Mutating a nanobody against a Mammaliicoccus transcriptional regulator

The target was a helix-turn-helix transcriptional regulator from Mammaliicoccus, possibly a single domain of it.

Target sequence: MTVVIKSRYLKELMFLKGYNLSTLADEVSISISYMSQIINGKRTPSAMLATKLSKVFGVSVEELFTFKEKEESQHVQH

Starting nanobody, numbered sequentially rather than by an antibody scheme: EVQLVESGGGLVQPGGSLTLSCAASGFTFSDSGFAWYRQAPGKKRELVAGITPRLLIKYMDSVKGRFTISRDNAKNSVYLQMNSLRAEDTAVYYCAAQDLVNFDGDIYWGQGTLVTVSS

The predicted pose of the binder on its target:
């Protein structure tokens, strides 16, 4: 089971809060590259990072993330 | 060429109403988030309201219940209905847009429209 951020939803939340990739990465203390990978669904955040991101936007982890089955063949919203 | 053209500003008495409009062209309207910002003299520009392609909406606390943001994809336009206006709402209001599908970071700004709330 894999936890993947809802990329389109996150981008809309970033817009409403005025975050870009760089400023969000700074807010949660990670590299821009790691943030980019999370936003694009290429990397699973740690549980602590998932909690930090959810708190930044005032939403639950379940609202911000999708739980994928073992198979990731399709996807993908965008 | 990207264009955001605001209209609807003017002078209004406290308690009055205005509708601001923002006509957009030169980019994919349905992929973009839109926001109204305002800036009063001597103050920092502040987000008033924002709306996303999937209709997520945010308002600053002081305008909740008085202002309504909306979008009309058929007319490539965004609106801000402002009711129960107060003196502190006096500012230049700016329309801003960002493509959220490509998420390229560019923010486009209109020229601004002045709203004055005074007796």
């Amino acid at each position: 089971m894999t936890v993947v951020i809802k990329s389109r939803y996150l981008k809309e939340l970033m817009f409403l809060k005025g975050y870009n990739l760089s400023t969000l990465a700074d807010e949660v203390s990670i590299s821009i590259s790691y943030m980019s990978q999370i936003i694009n669904g290429k990397r699973t955040p740690s549980a602590m990072l998932a909690t930090k991101l959810s708190k930044v936007f005032g939403v639950s982890v379940e609202e911000l993330f999708t739980f994928k089955e073992k198979e990731e063949s399709q996807h993908v919203q965008h | 060429e990207v264009q955001l053209v605001e209209s609807g500003g003017g002078l209004v008495q406290p308690g009055g109403s205005l509708t601001l409009s923002c006509a957009a062209s030169g980019f994919t309207f349905s992929d973009s988030g839109f926001a109204w910002y305002r800036q009063a003299p001597g103050k920092k520009r502040e987000l008033v309201a924002g709306i996303t392609p999937r209709l997520l909406i945010k308002y600053m606390d002081s305008v909740k219940g008085r202002f309504t943001i909306s979008r009309d994809n058929a007319k490539n336009s965004v609106y801000l209905q402002m009711n129960s206006l107060r003196a502190e709402d006096t500012a230049v209001y700016y329309c801003a847009a960002q493509d959220l599908v490509n998420f390229d970071g560019d923010i486009y700004w209109g020229q601004g429209t002045l709203v004055t709330v005074s007796s």

All structures and binding effects described here were computed, not measured.

1. Gly33→Glu changed a CDR1 residue of the starting nanobody, the initial working design, that only grazed target Phe15. Grafting it on greatly loosened the predicted grip on the target. No reliable bound structure emerged. A long, charged side chain probably fitted poorly so near an aromatic ring, and the mutation was dropped.

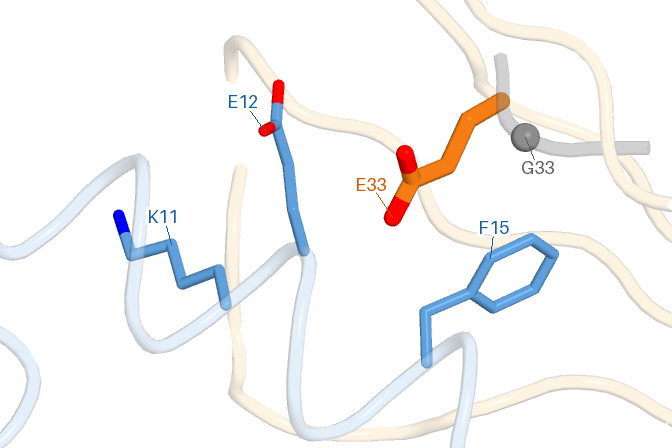
Gly33→Glu near target Lys11, Glu12 and Phe15, with the old side chain gray, the new one orange and target residues blue, as in all close-ups. In every panel, a dashed line is a polar contact in that particular model; the text follows the consensus of the predictions, so the two can differ.

2. Gly50→Pro altered a CDR2 residue in faint contact with target Leu16. With this mutation, computed binding came out weaker than for the working design. The variant could not be placed with confidence. Proline restricts the backbone and removes an amide hydrogen, which may have disturbed the strand leading into the loop. Gly50 stayed.

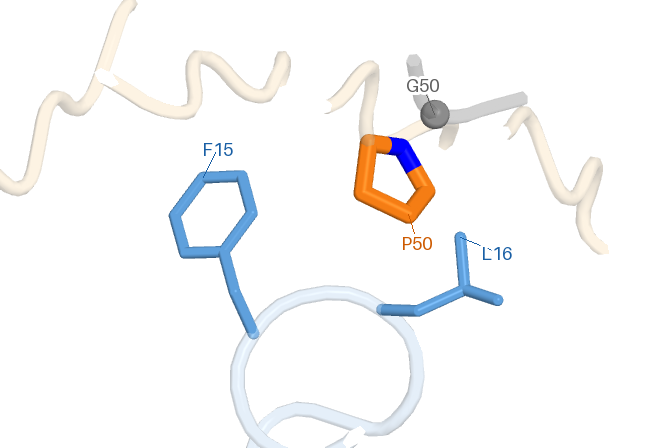
Gly50→Pro with target Phe15 and Leu16.

3. Leu56→Asn replaced a CDR2 side chain that rested against target Tyr9. The mutation was predicted to disfavor binding, and the bound arrangement became uncertain. Asparagine is close to leucine in size but polar, so it was probably a poorer partner for the tyrosine ring. Leu56 was retained.

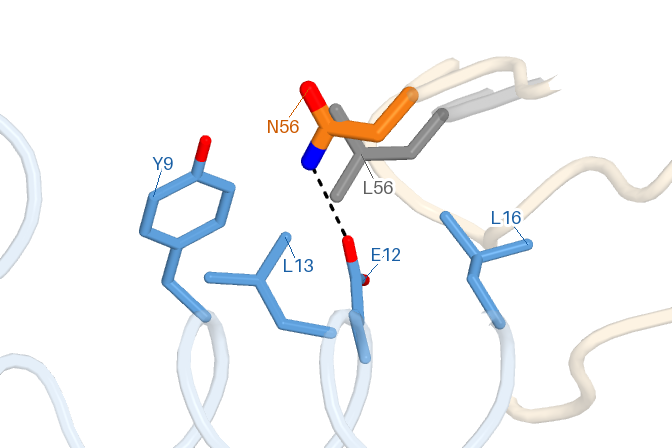
Leu56→Asn with target Tyr9, Glu12, Leu13 and Leu16.

4. Phe34→Ile exchanged a CDR1 residue that brushed target Phe15. Once it was made, the nanobody was expected to hold the target about as tightly as before. Isoleucine made similarly marginal contact, while binder Pro53 lost its packing against target Glu12. Position 34 apparently did not need an aromatic ring, but with nothing gained, the working design stood.

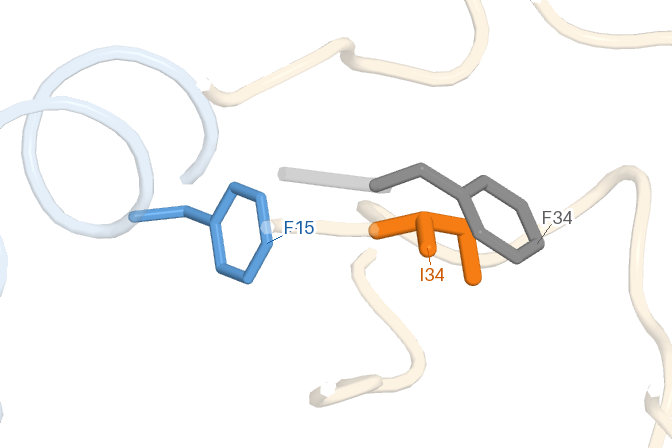
Phe34→Ile with target Phe15.

5. Pro53→Tyr and Leu56→Asn were combined in CDR2, where the proline lay against target Glu12 and the leucine against target Tyr9. The predicted consequence for complex formation was a large loss, with no dependable structure to inspect. Leu56→Asn alone had cost less, suggesting that replacing the compact, rigid proline added to the damage. Neither mutation was kept.

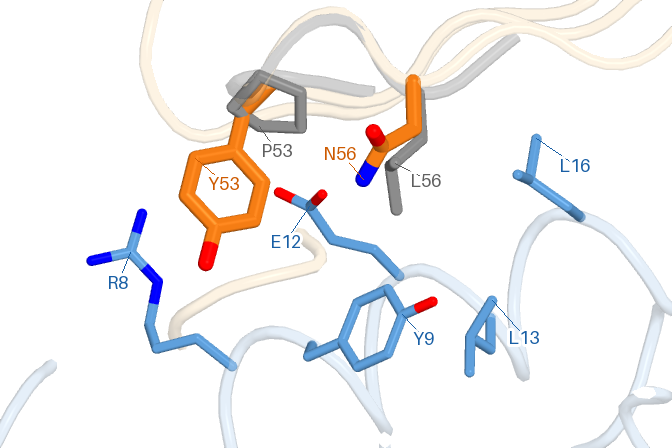
Pro53→Tyr and Leu56→Asn, laid onto the earlier design's pose, with target Arg8, Tyr9, Glu12, Leu13 and Leu16.

6. Leu100→Lys put a charge on a CDR3 position that packed against target Glu12 and Phe15. Introducing it loosened the modelled grip and left the binding mode unresolved. Although lysine can pair with glutamate, leucine's branched hydrocarbon probably served better beside the phenylalanine ring. The working design kept Leu100.

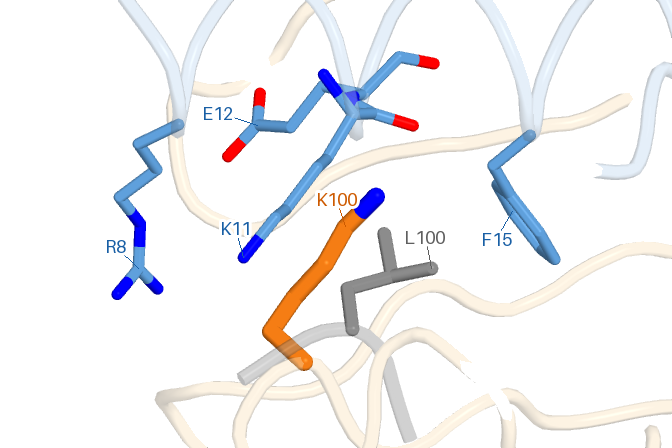
Leu100→Lys with target Arg8, Lys11, Glu12 and Phe15.

7. Arg54→Met in CDR2 came with Gln98→Val in CDR3. The arginine had leaned on target Glu12, and the glutamine on target Phe15. With both mutations, predicted binding came out weaker. Met54 touched target Tyr9 and Glu12, and Val98 still met target Phe15, but binder Pro53 lost contact with target Glu12. Removing a positive charge near the glutamate or shortening residue 98 could have been responsible, and both were discarded.

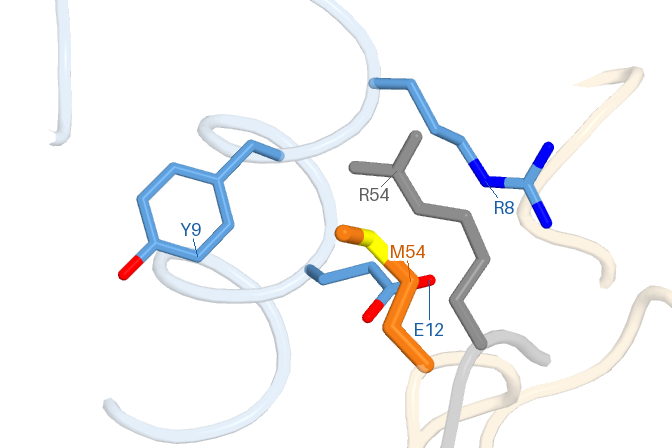
Arg54→Met with target Arg8, Tyr9 and Glu12.

8. Thr52→His replaced a CDR2 residue that hydrogen-bonded to target Glu12 and nestled against both it and target Leu16. The mutation was computed to disfavor binding strongly, and no convincing complex formed in the prediction. The imidazole ring was probably too bulky to reproduce threonine's close fit and hydrogen bond, so Thr52 remained.

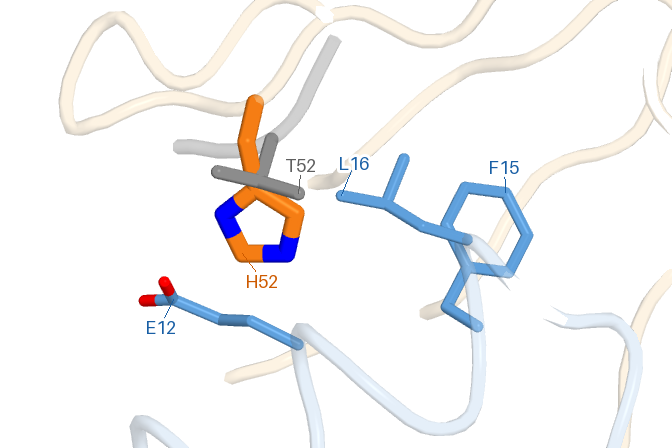
Thr52→His with target Glu12, Phe15 and Leu16.

9. Arg54→His changed the CDR2 arginine lying against target Glu12. Once it was made, the predicted grip was about as tight as the working design's. His54 kept that packing and formed both a backbone and a side-chain hydrogen bond to the glutamate. These may have merely offset the loss of arginine's charge, and the mutation was not adopted.

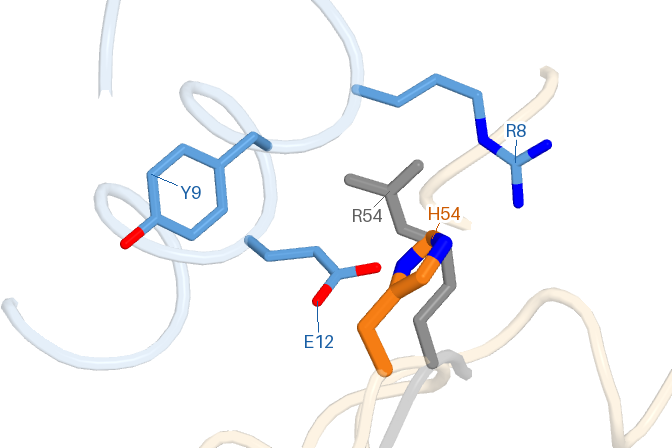
Arg54→His with target Arg8, Tyr9 and Glu12.

10. Thr52→Ser and Leu100→Gly trimmed two binder side chains. The threonine had hydrogen-bonded to target Glu12 and touched Leu16, while the leucine covered target Glu12 and Phe15. The computed result was a large loss in binding, without a trustworthy bound structure. Lost nonpolar packing was a plausible cause, although the two effects could not be separated. Both mutations were dropped.

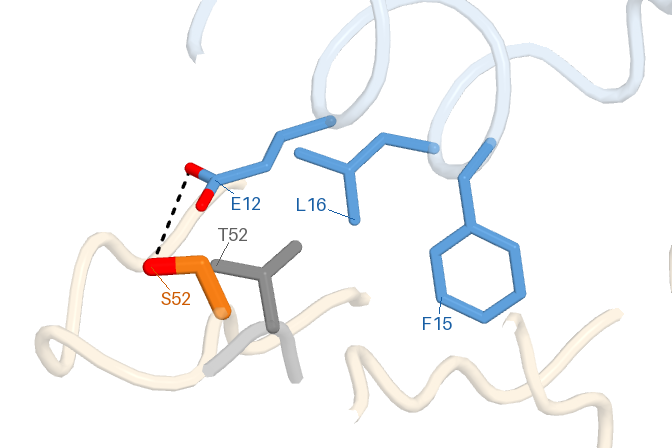
Thr52→Ser with target Glu12, Phe15 and Leu16.

11. Phe103→Val shrank a CDR3 side chain that lay along target Lys11. Grafting it onto the working design improved the predicted grip. Val103 packed against target Leu21 instead, binder Val101 gained a backbone hydrogen bond to target Lys11, and binder Asp104 bonded to the backbone of target Leu21. The smaller residue seemingly let the loop settle more closely, and this variant became the working design.

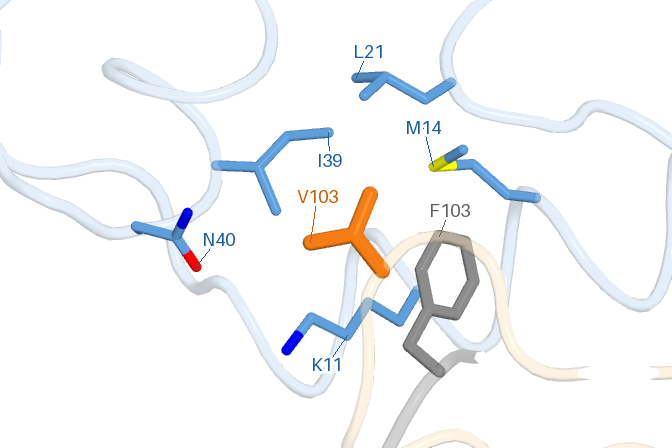
Phe103→Val with target Lys11, Met14, Leu21, Ile39 and Asn40.

12. Asn102→Pro altered a CDR3 residue with no lasting target contact. With this mutation, modelled binding came out stronger than for the working design. Pro102 only skimmed target Lys11, so direct contacts did not explain the gain. Proline may have stiffened the loop in a shape suited to binding. It was carried forward alongside Val103.

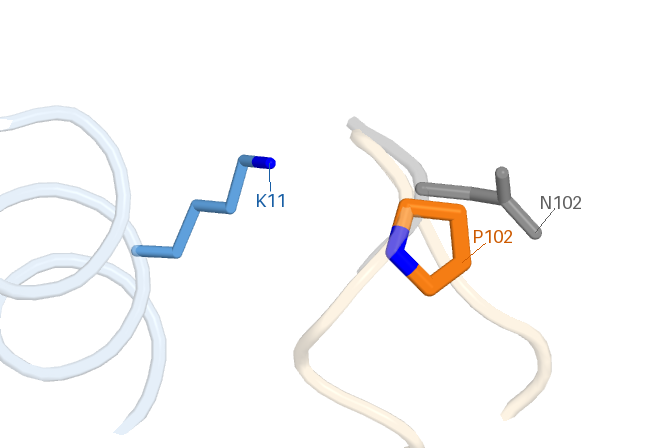
Asn102→Pro with target Lys11.

13. Asp104→Tyr replaced a CDR3 residue that packed against target Asn20 and Leu21 and hydrogen-bonded to the latter's backbone. The mutation was predicted to disfavor binding strongly. Tyr104 touched target Asn20 and bonded to its backbone, and binder Ala35 gained contact with target Phe15, but neither Tyr104 nor binder Val103 held target Leu21. The large ring probably displaced the loop from that residue. Asp104 stayed.

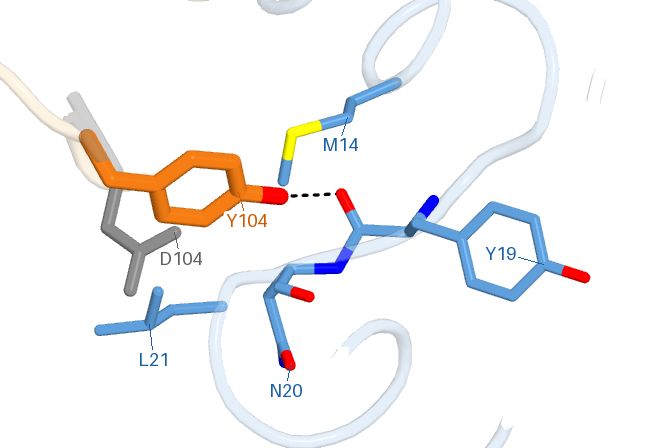
Asp104→Tyr with target Met14, Tyr19, Asn20 and Leu21.

14. Leu100→Phe enlarged the CDR3 side chain resting on target Glu12 and Phe15. Once it was made, the nanobody was expected to grip more loosely. Phe100 kept both contacts and added target Lys11, to which it and binder Pro102 made backbone hydrogen bonds, while binder Ala35 reached target Phe15. However, binder Val101 lost its bond to target Lys11, and target Leu21 lost its packing with Val103 and its bond to Asp104. The extra bulk apparently traded better contacts for poorer ones, and Leu100 was retained.

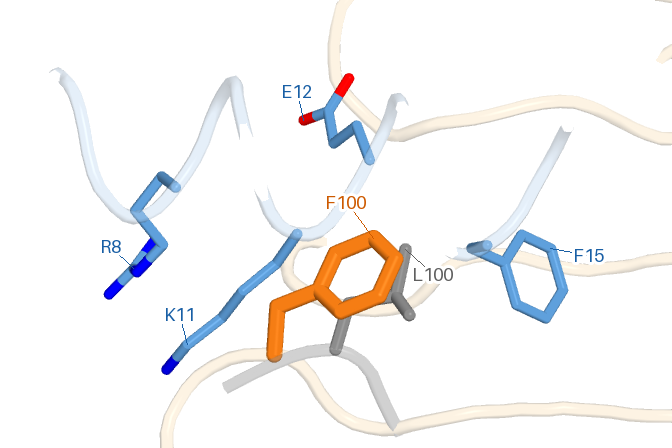
Leu100→Phe with target Arg8, Lys11, Glu12 and Phe15.

15. Arg54→Lys was paired with Pro102→Leu. In the working design, Arg54 touched target Tyr9 and Glu12 and made a backbone hydrogen bond to the latter, while Pro102 grazed target Lys11. The predicted effect on complex formation was a large loss. Lys54 kept only the interactions with the glutamate, Leu102 remained peripheral, and binder Asp104 stopped packing against target Leu21. A more flexible CDR3 was one possible cause, but neither mutation was tested alone. Both were set aside.

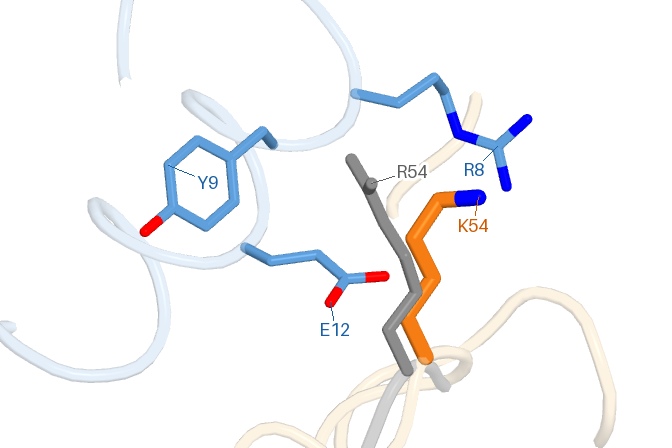
Arg54→Lys with target Arg8, Tyr9 and Glu12.

16. Gln98→Phe changed a CDR3 residue that sat against target Phe15. Adding it to the working design sharply loosened the computed grip, and no clear binding mode was found. Aromatic rings often pair well, but this position probably lacked room for a broad, rigid side chain. Gln98 remained.

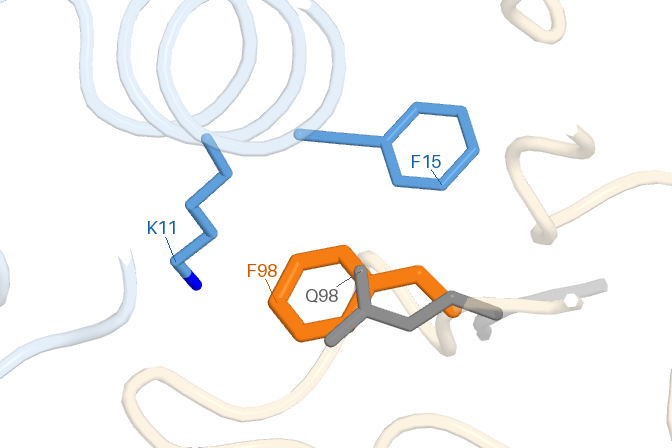
Gln98→Phe with target Lys11 and Phe15.

17. Val101→Gly removed the side chain of a CDR3 residue that made a backbone hydrogen bond to target Lys11. With this mutation, predicted binding came out far weaker. That bond survived, but binder Asp104 formed a salt bridge with target Lys11, and both it and binder Val103 let go of target Leu21. Glycine's flexibility probably allowed the loop to rearrange, so Val101 was kept.

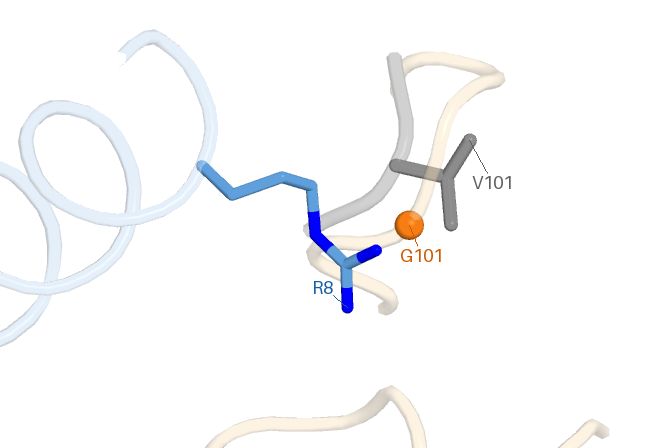
Val101→Gly with target Arg8.

18. Val103→Asp placed an acid at the CDR3 position that packed against target Leu21. The mutation was computed to disfavor binding. Asp103 gave up that packing for a salt bridge with target Lys11 and a hydrogen bond to target Asn40. These polar interactions probably failed to repay the lost hydrophobic contact and the cost of shedding water. Val103 stayed.

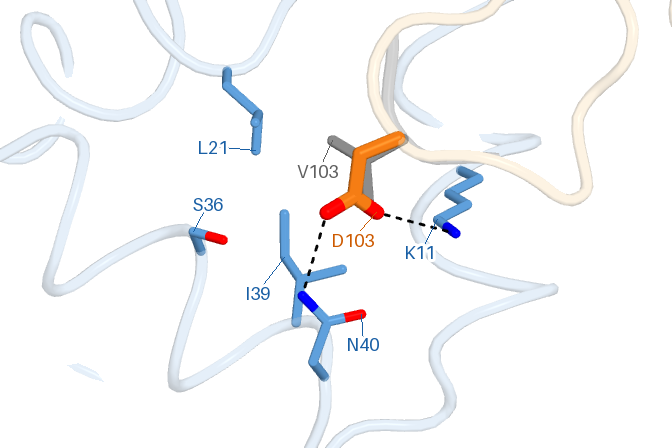
Val103→Asp with target Lys11, Leu21, Ser36, Ile39 and Asn40.

19. Phe34→Met in CDR1 accompanied Ile107→Trp in CDR3. Phe34 had scarcely reached target Phe15, and Ile107 had no persistent target contact. Once both were made, the nanobody was predicted to grip more tightly. Met34 stayed marginal, whereas Trp107 packed against target Phe15. Binder Thr52 also gained contact with that ring, and binder Val103 reached target Ile39. The new aromatic contact was a plausible contributor, though neither mutation was isolated. Both were kept.

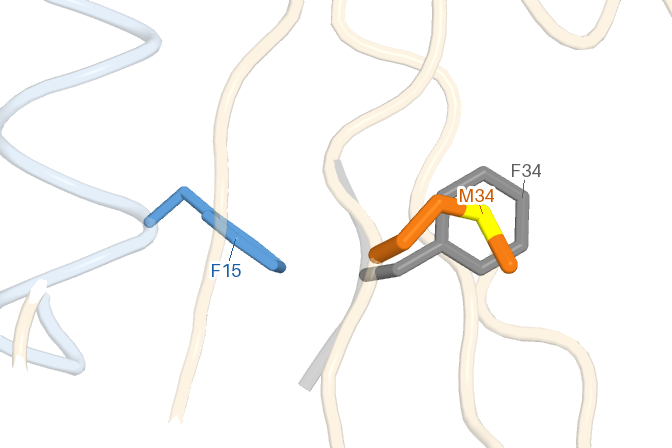
Phe34→Met with target Phe15.

The best design overall carried Phe34→Met, Asn102→Pro, Phe103→Val and Ile107→Trp, and its predicted binding ranked far above that of the starting nanobody.

Final sequence: EVQLVESGGGLVQPGGSLTLSCAASGFTFSDSGMAWYRQAPGKKRELVAGITPRLLIKYMDSVKGRFTISRDNAKNSVYLQMNSLRAEDTAVYYCAAQDLVPVDGDWYWGQGTLVTVSS

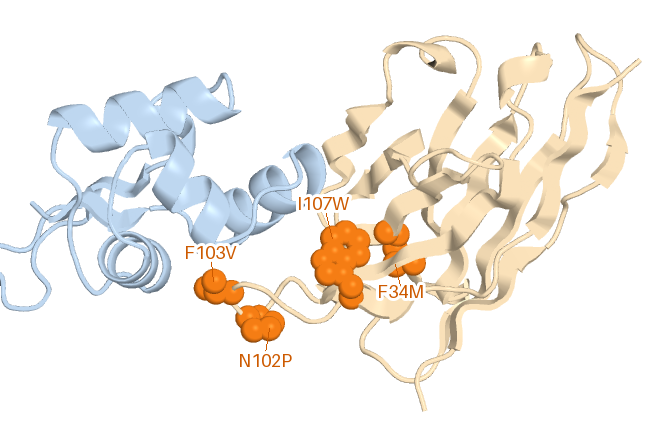
The whole final complex, with the target pale blue, the binder pale orange and the side chains that differ from the start as orange spheres.

The confidently modelled final interface centered on the target helix bearing Tyr9, Lys11, Glu12, Phe15 and Leu16. In the binder's CDR2, the predictions favored a compact threonine at 52 hydrogen-bonding to target Glu12, a proline at 53 and a nonpolar leucine at 56 against target Tyr9, while position 54 accepted arginine or histidine. Binder Lys58 rested on target Leu16, and binder Asp31 formed a salt bridge with target Arg8, though neither was varied. Around target Phe15, the favored binder residues were a slender Gln98, a medium-sized hydrophobic Leu100 and an aromatic Trp107, the last tested only together with Met34.

The predictions also favored a CDR3 that held target Leu21, using a small hydrophobic residue at 103 and an aspartate at 104 bonded to the target backbone, with Val101 and Pro102 probably maintaining the loop's shape. They disfavored glutamate at binder position 33, proline at 50, rings at 52, 98, 100 and 104, polar or charged replacements at 56, 100 and 103, and glycine at 101. New hydrogen bonds and salt bridges did not improve predicted binding when they came at the expense of the hold on target Leu21.